User: The target is the DUF1795 domain-containing protein from Natronosporangium hydrolyticum.

Target: MTAGRGVTQYEHPSAAFMLSLPEQWERIEDIEGVALVAVEPPRGPWFRANVVVTIGQIEPGAPVTDWQDETLELLRQTLQEFVLIDVADGELAGAPARRTLAHHTIEDEEAVNAVVIEQWAVVAGGLGFTLTASVAALEYADYADLFYRVAAGFRPDPEFVP

Starting binder: MLKIIEYFKSDEELEKALKFVSKNVKMEEVKKLLKKAIKILENENPTEEQEKEVEEILKEVIKIIGAFLFIHLAQNLPAR

Here is the predicted structure of the unmutated complex.
Amino acid sequence: MTAGRGVTQYEHPSAAFMLSLPEQWERIEDIEGVALVAVEPPRGPWFRANVVVTIGQIEPGAPVTDWQDETLELLRQTLQEFVLIDVADGELAGAPARRTLAHHTIEDEEAVNAVVIEQWAVVAGGLGFTLTASVAALEYADYADLFYRVAAGFRPDPEFVP
Amino acid sequence: MLKIIEYFKSDEELEKALKFVSKNVKMEEVKKLLKKAIKILENENPTEEQEKEVEEILKEVIKIIGAFLFIHLAQNLPAR
């Protein structure tokens, strides 16, 4: 429903970045080095789509591809059955960015579940950001437009000093 | 690290989170990392660089485990 009407501007309390998020999603901020976890409301037993933002320090001037390589290696090391589907160049709010689409699995008490992640690696100043959207693989087509809008609203503050 | 644990309101909820982590963490990768750190610490006089390498390995292990705690937390966060 209404991804086109349900997104609002979210400004992180640190002022390090903004993005578009559905108003009804739950948010957790600044836990254990993760700047934001935003998650859709429960829908019965189904995997809840979510967006996670992390911020890391990088060498100033390092290319976004270096940051992407670092974040991809962490995903590959961490996630079960990790399969890279696509990578693409781009910009978010004029900052260099690289988009990654990938598939992995998670196991809960009952079953192994397929999940698609869509991650944007972004560099601005001496910071690397990752914006990682996750959704059940069967539902990705239904959420792809929403994730695009979330990312399109992403705006780092390149002068933010941690 | 311990802050995320505070989001689990009971021992039963924490147990479920830890079971989720145990099912999803790549244990052989964690073991490889830990064995690498142990081998460095077996040196009688590790250098500053070696000590920093151990710290980075441990941070990496914590990130791996934490990723699954966050996935579980996101899936179980109550609605407002």

Reply: All structures and binding effects here come from computer predictions, not experiments.

User: What do E60G and Q75E do?

Reply: Predicted affinity is far lower, so the start remains the baseline. In helix 4, the binder's Gln75 lies against target Phe47 and Arg48 and hydrogen-bonds with the Arg48 backbone, while its Glu60 only grazes the target. Glutamate lacks the amide's hydrogen-bond donor and glycine can loosen helix 3, but the mutant has no reliable pose to check either idea against.

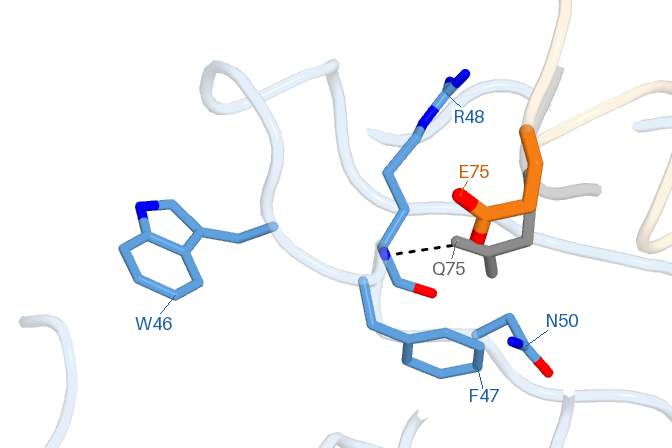
Q75E beside target Trp46, Phe47, Arg48 and Asn50, with the old side chain gray, the new one orange and target residues blue. The close-ups each come from a single predicted structure, whose polar contacts are dashed; the text counts only contacts that most of the models share.

User: And K3V, L33I and L73F?

Reply: The modelled interaction gets much weaker, with no trustworthy placement. Of these binder residues, only Leu73 has a firm contact, against target Ile28. Phenylalanine may crowd that spot, though the swaps can't be separated.

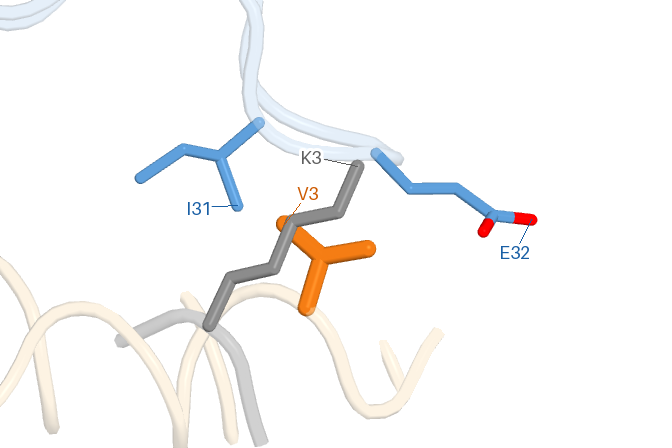
K3V near target Ile31 and Glu32.

User: What about K23I with N24S, in helix 1?

Reply: They are predicted to diminish binding. The binder's Ile23 still touches target Glu107 but lacks lysine's hydrogen bond to the Asp108 backbone. Serine keeps the bond to Glu107's backbone while giving up asparagine's packing and its bond to target Gln80. This acidic edge may prefer the original polar pair.

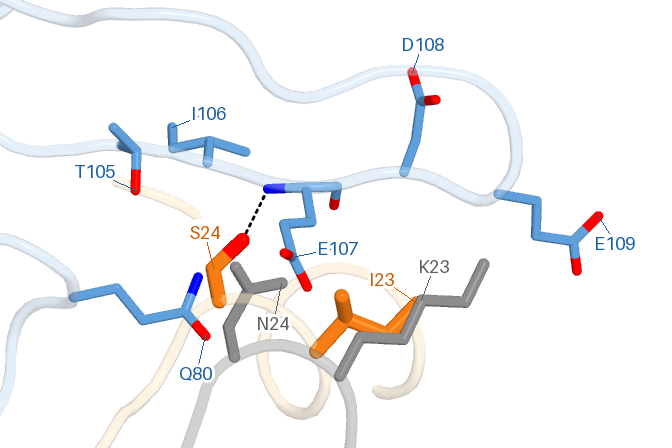
K23I and N24S by target Gln80 and Thr105 through Glu109.

User: How do F68L and A74V fare in helix 4?

Reply: Predicted affinity is higher, and this mutant becomes the baseline. The binder's Leu68 meets target Leu74, Leu75 and Thr78, where phenylalanine met Thr78 and Leu79. Its Val74 keeps target Val39, reaches Asn50 and bonds to Arg48 through its backbone. Medium aliphatic side chains seem to suit this largely nonpolar surface.

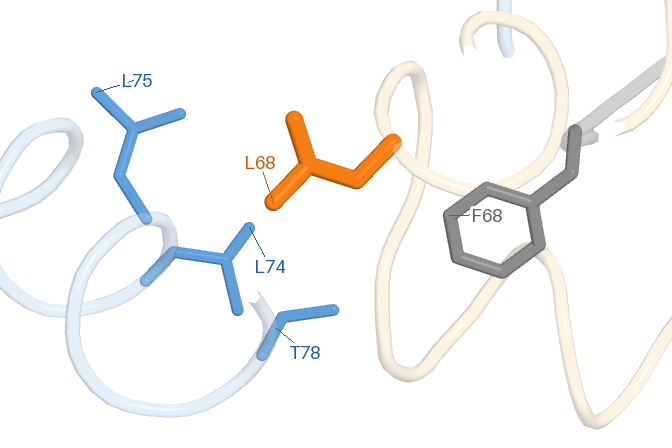
F68L against target Leu74, Leu75 and Thr78, with the old binder overlaid on the new pose.

User: What happens with E15A, V25I and K59N?

Reply: The predicted effect is positive, so all three carry forward. The binder's loop residue Ile25 stays on target Thr78 and adds a backbone hydrogen bond to Gln80, which may help. However, its Asn59 mostly leaves target Glu32, Val74 loses its backbone bond, and position 15 makes no lasting contact, so the gain is only partly explained.

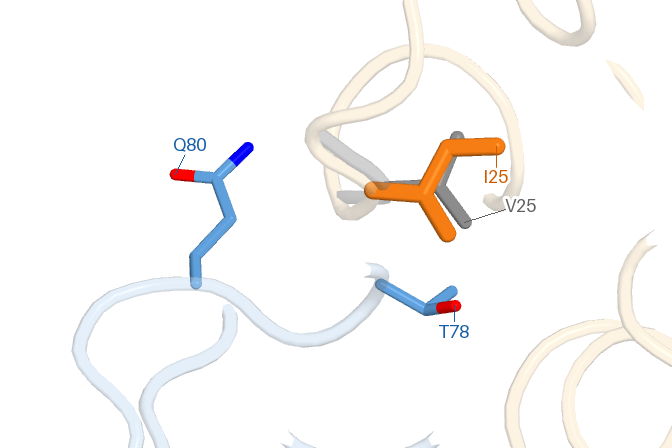
V25I beside target Thr78 and Gln80.

User: And N24R, M27L and A67I?

Reply: Predicted affinity drops sharply. The binder's Arg24 trades a hydrogen bond to target Glu107's backbone for a salt bridge with Asp108. Leu27 stays on target Thr78, and Ile67 extends from target Val52 to Thr54 and Thr132. But binder Phe20, Lys23 and Ile25 all lose contacts, which may outweigh those gains.

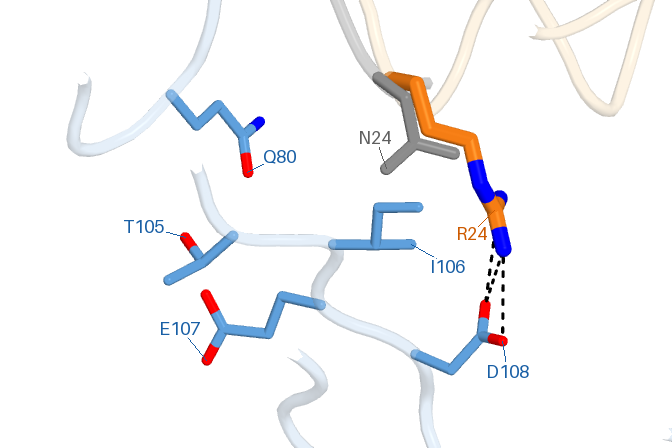
N24R among target Gln80 and Thr105 through Asp108.

User: What of N24D, N59Q and I64N?

Reply: The modelled interaction gets weaker. The binder's Asp24 keeps asparagine's contacts and adds a backbone bond with target Gln80, while positions 59 and 64 hardly engage the target. The contacts don't explain the decline, though extra negative charge near target Glu107 could contribute.

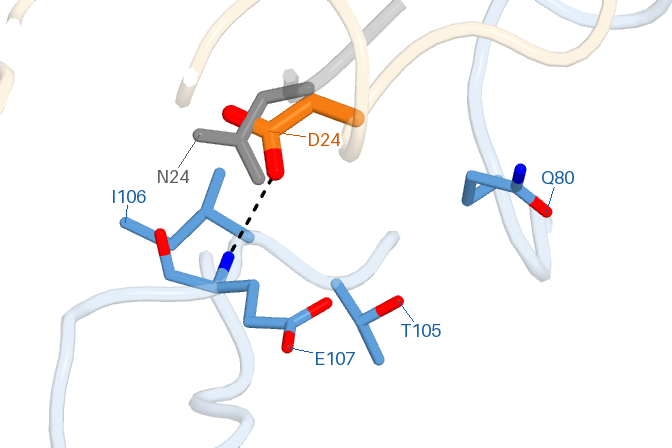
N24D near target Gln80, Thr105, Ile106 and Glu107.

User: How about Y7I, I25D and I71Q?

Reply: The predicted effect is strongly negative, and no dependable pose emerges. In the baseline, binder Tyr7 covers target Ile28, Ile25 rests on target Thr78, and Ile71 sits loosely over the strands bearing target Val52 and Ile117. Smaller or more polar replacements plausibly remove hydrophobic cover.

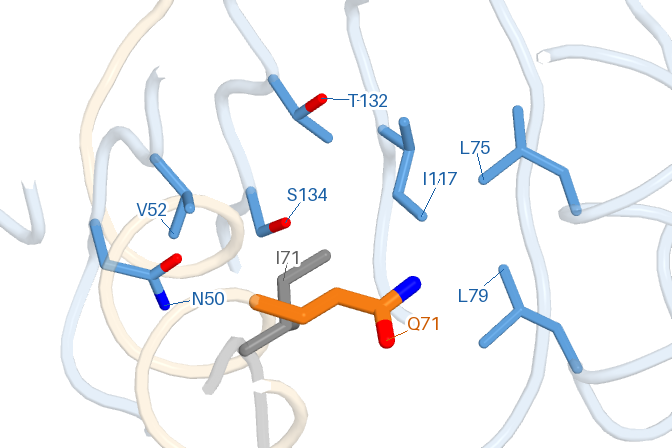
I71Q overlaid on the earlier pose, near target Asn50, Val52, Leu75, Leu79, Ile117, Thr132 and Ser134.

User: What do K26Y and M27P do to their loop?

Reply: Predicted affinity is lower. The binder's Lys26 bonds to target Arg76's backbone and lies along Thr78, Leu79 and Gln80, whereas tyrosine keeps only the backbone pairing with Thr78. Binder Pro27 still touches Thr78, but Ile25 loses its bond to Gln80. Lysine probably suits the exposed carbonyls at the end of this target helix.

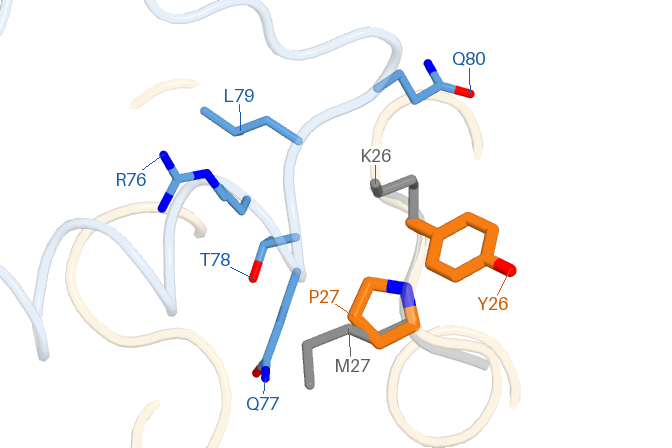
K26Y and M27P along target Arg76 through Gln80.

User: And L2I, N76Y and L77M?

Reply: These are predicted to boost binding, making a new baseline. The binder's Ile2, unlike leucine, packs and pairs backbones with target Asp30, and Met1 settles along target Asp30 to Glu32. Binder Met77 keeps the backbone bond to target Arg48 and adds contact with Ile28, while Tyr76 has no lasting partner. Either the anchored N-terminus or the flexible methionine could be responsible.

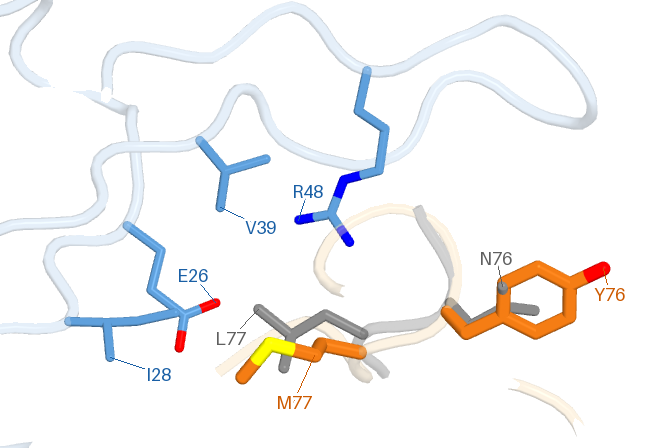
L77M and N76Y near target Glu26, Ile28, Val39 and Arg48.

User: What about I2D, P78N and A79Y?

Reply: Predicted affinity is much lower. The binder's Asn78 gains target Phe47 and Arg48, and its Tyr79 leaves target Pro42 for Ile106, Asp108 and Asn113. Meanwhile, binder Asp2 and Met1 both release the target loop around Asp30, perhaps through charge repulsion.

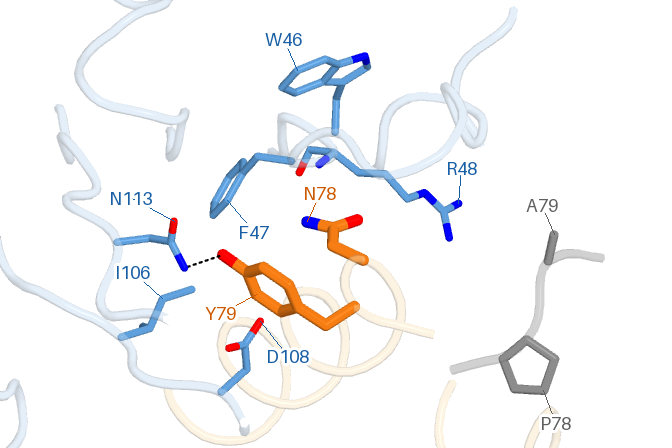
A79Y and P78N with target Trp46, Phe47, Arg48, Ile106, Asp108 and Asn113, the old binder overlaid on the new pose.

User: And N24R, K26W and M77E?

Reply: The modelled interaction weakens greatly, leaving the placement uncertain. The binder's Asn24 and Lys26, which hydrogen-bond to the target backbone, give way to bulkier residues, and a charge replaces the methionine on target Ile28. Any of these could hurt.

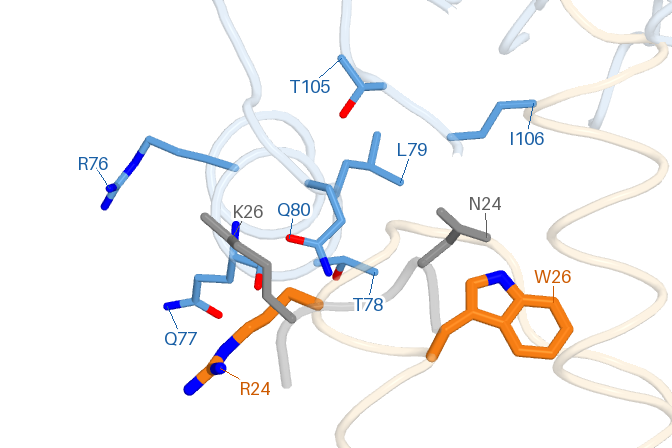
K26W and N24R overlaid on the earlier pose, by target Arg76 through Gln80, Thr105 and Ile106.

User: How do I4M, L68W and Q75Y fare?

Reply: They are predicted to diminish binding severely. The pose shifts: binder Trp68 leaves target Leu74 and Thr78 for Val52, Ile117 and Thr132, and binder Tyr75 abandons target Phe47 and Arg48 for Ile28. Binder position 4 moves from target Ile31 to Glu32, and Met1 detaches. The large rings may keep helix 4 from seating as before.

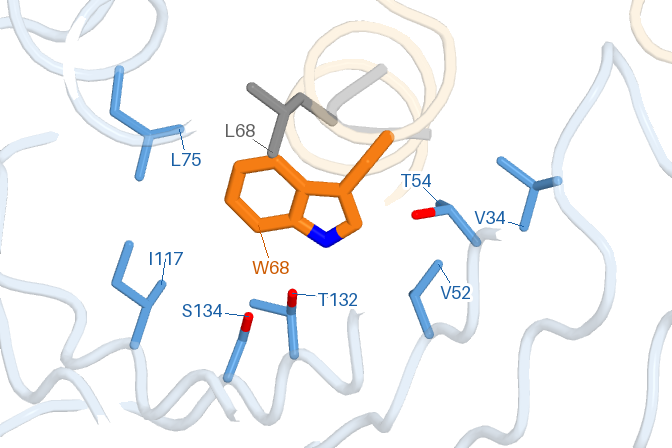
L68W among target Val34, Val52, Thr54, Leu75, Ile117, Thr130-side strand residues Thr132 and Ser134.

User: What happens with K52E, A67P and F70M?

Reply: The modelled interaction gets stronger, and the baseline takes all three swaps. In helix 4, binder Pro67 extends from target Val52 to Thr54 and Thr132. Binder Met70 keeps phenylalanine's contacts with target Ile31, Val34 and Val37 and adds Val52, while Glu52 has no steady partner. Closer nonpolar packing is a plausible cause, but Ile67 reached the same residues in a much poorer mutant, so those contacts guarantee nothing.

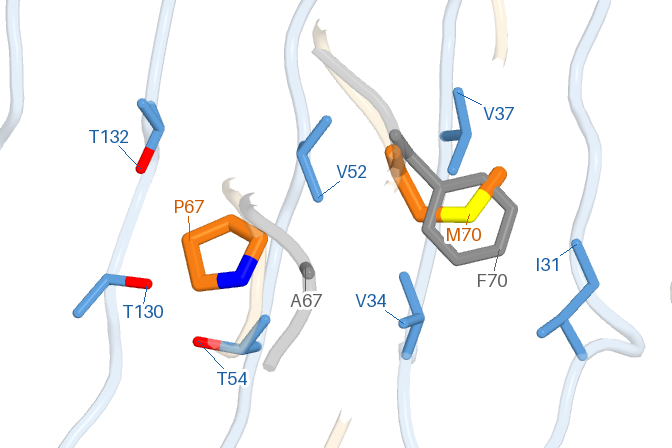
F70M and A67P against target Ile31, Val34, Val37, Val52, Thr54, Thr130 and Thr132.

User: And K23H, I62N and P78H?

Reply: Predicted affinity falls steeply, although binder His23 and His78 add hydrogen bonds to target Glu107 and Arg48, respectively. The binder's Asn62 bonds to target Glu32's backbone but loses isoleucine's contact with Val34, and its Ile2, Tyr7 and Met70 also shed contacts. The new polar bonds apparently don't make up for that.

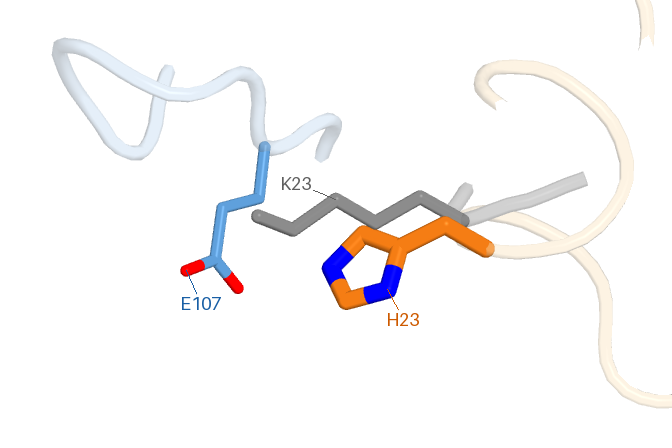
K23H beside target Glu107.

User: What about Y7F, F20L and V74W?

Reply: The predicted effect is strongly negative. The binder's Phe7 retains its packing but lacks the hydroxyl to bond with target Asp30, and its Leu20 falls short of target Ile106. Binder Trp74 leaves target Val39 and Asn50 for Ile28 and Ile31, suggesting it is too big for valine's niche.

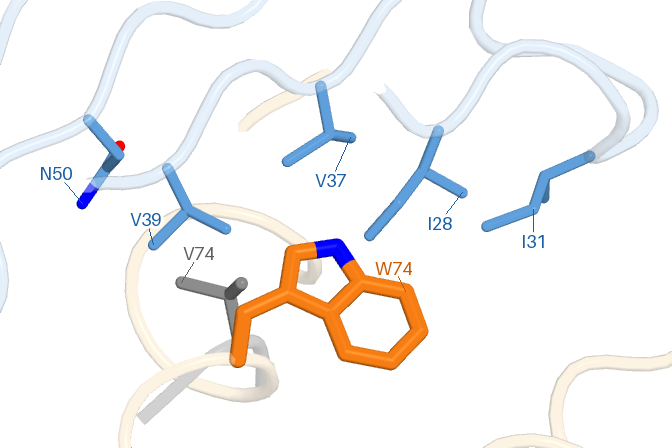
V74W among target Ile28, Ile31, Val37, Val39 and Asn50.

User: And M1E, I64S and I65W?

Reply: Predicted affinity is far lower. The binder's Glu1 replaces methionine's packing with a likely repulsion from target Glu32. In helix 3, binder Ser64 loses a faint contact with target Leu74, Trp65 only brushes target Thr78 where isoleucine packed, and Ile62 comes off the target.

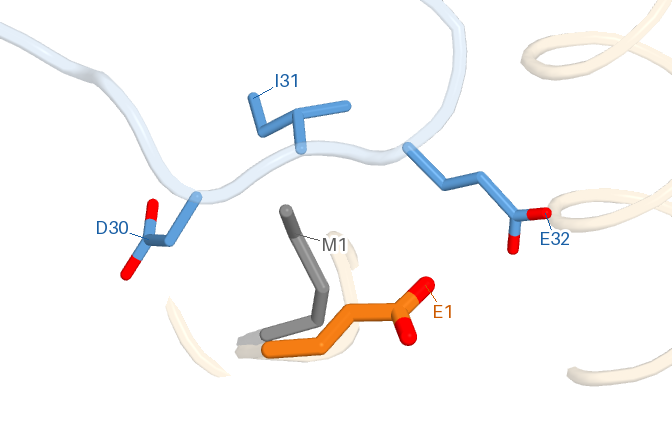
M1E by target Asp30, Ile31 and Glu32.

User: Which design is best overall?

Reply: The baseline carrying L2I, E15A, V25I, K52E, K59N, A67P, F68L, F70M, A74V, N76Y and L77M, whose predicted affinity is far above the start's.

Final binder: MIKIIEYFKSDEELAKALKFVSKNIKMEEVKKLLKKAIKILENENPTEEQEEEVEEILNEVIKIIGPLLMIHLVQYMPAR

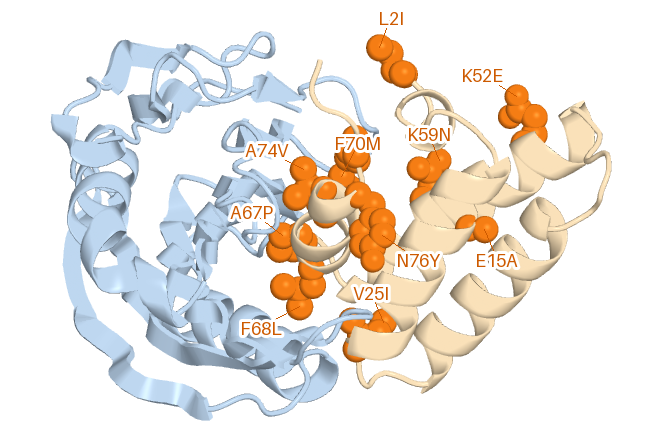
The final complex, with the target pale blue, the binder pale orange and changed side chains as orange spheres.

User: What does this target want from a binder?

Reply: The swaps came in groups, so preferences at single positions are inferences. The predictions favor modest nonpolar side chains on binder helix 4: Pro67, Met70 and Val74 over the target strands bearing Val37, Val39 and Val52, and Leu68 against target Leu74 and Leu75. Nearby, binder Gln75 and Met77 hold target Arg48.

Around that core, they favor binder Met1, Ile2, Tyr7 and Ile62 along target Ile28 to Val34. On the other side, binder Phe20 and Ile25 supply packing, while Lys23, Asn24 and Lys26 hydrogen-bond around the end of the target's helix and its Glu107.

They argue against large rings at binder positions 26, 68, 74 and 75, acidic residues facing target Asp30 and Glu32, and trading established packing for new hydrogen bonds or salt bridges.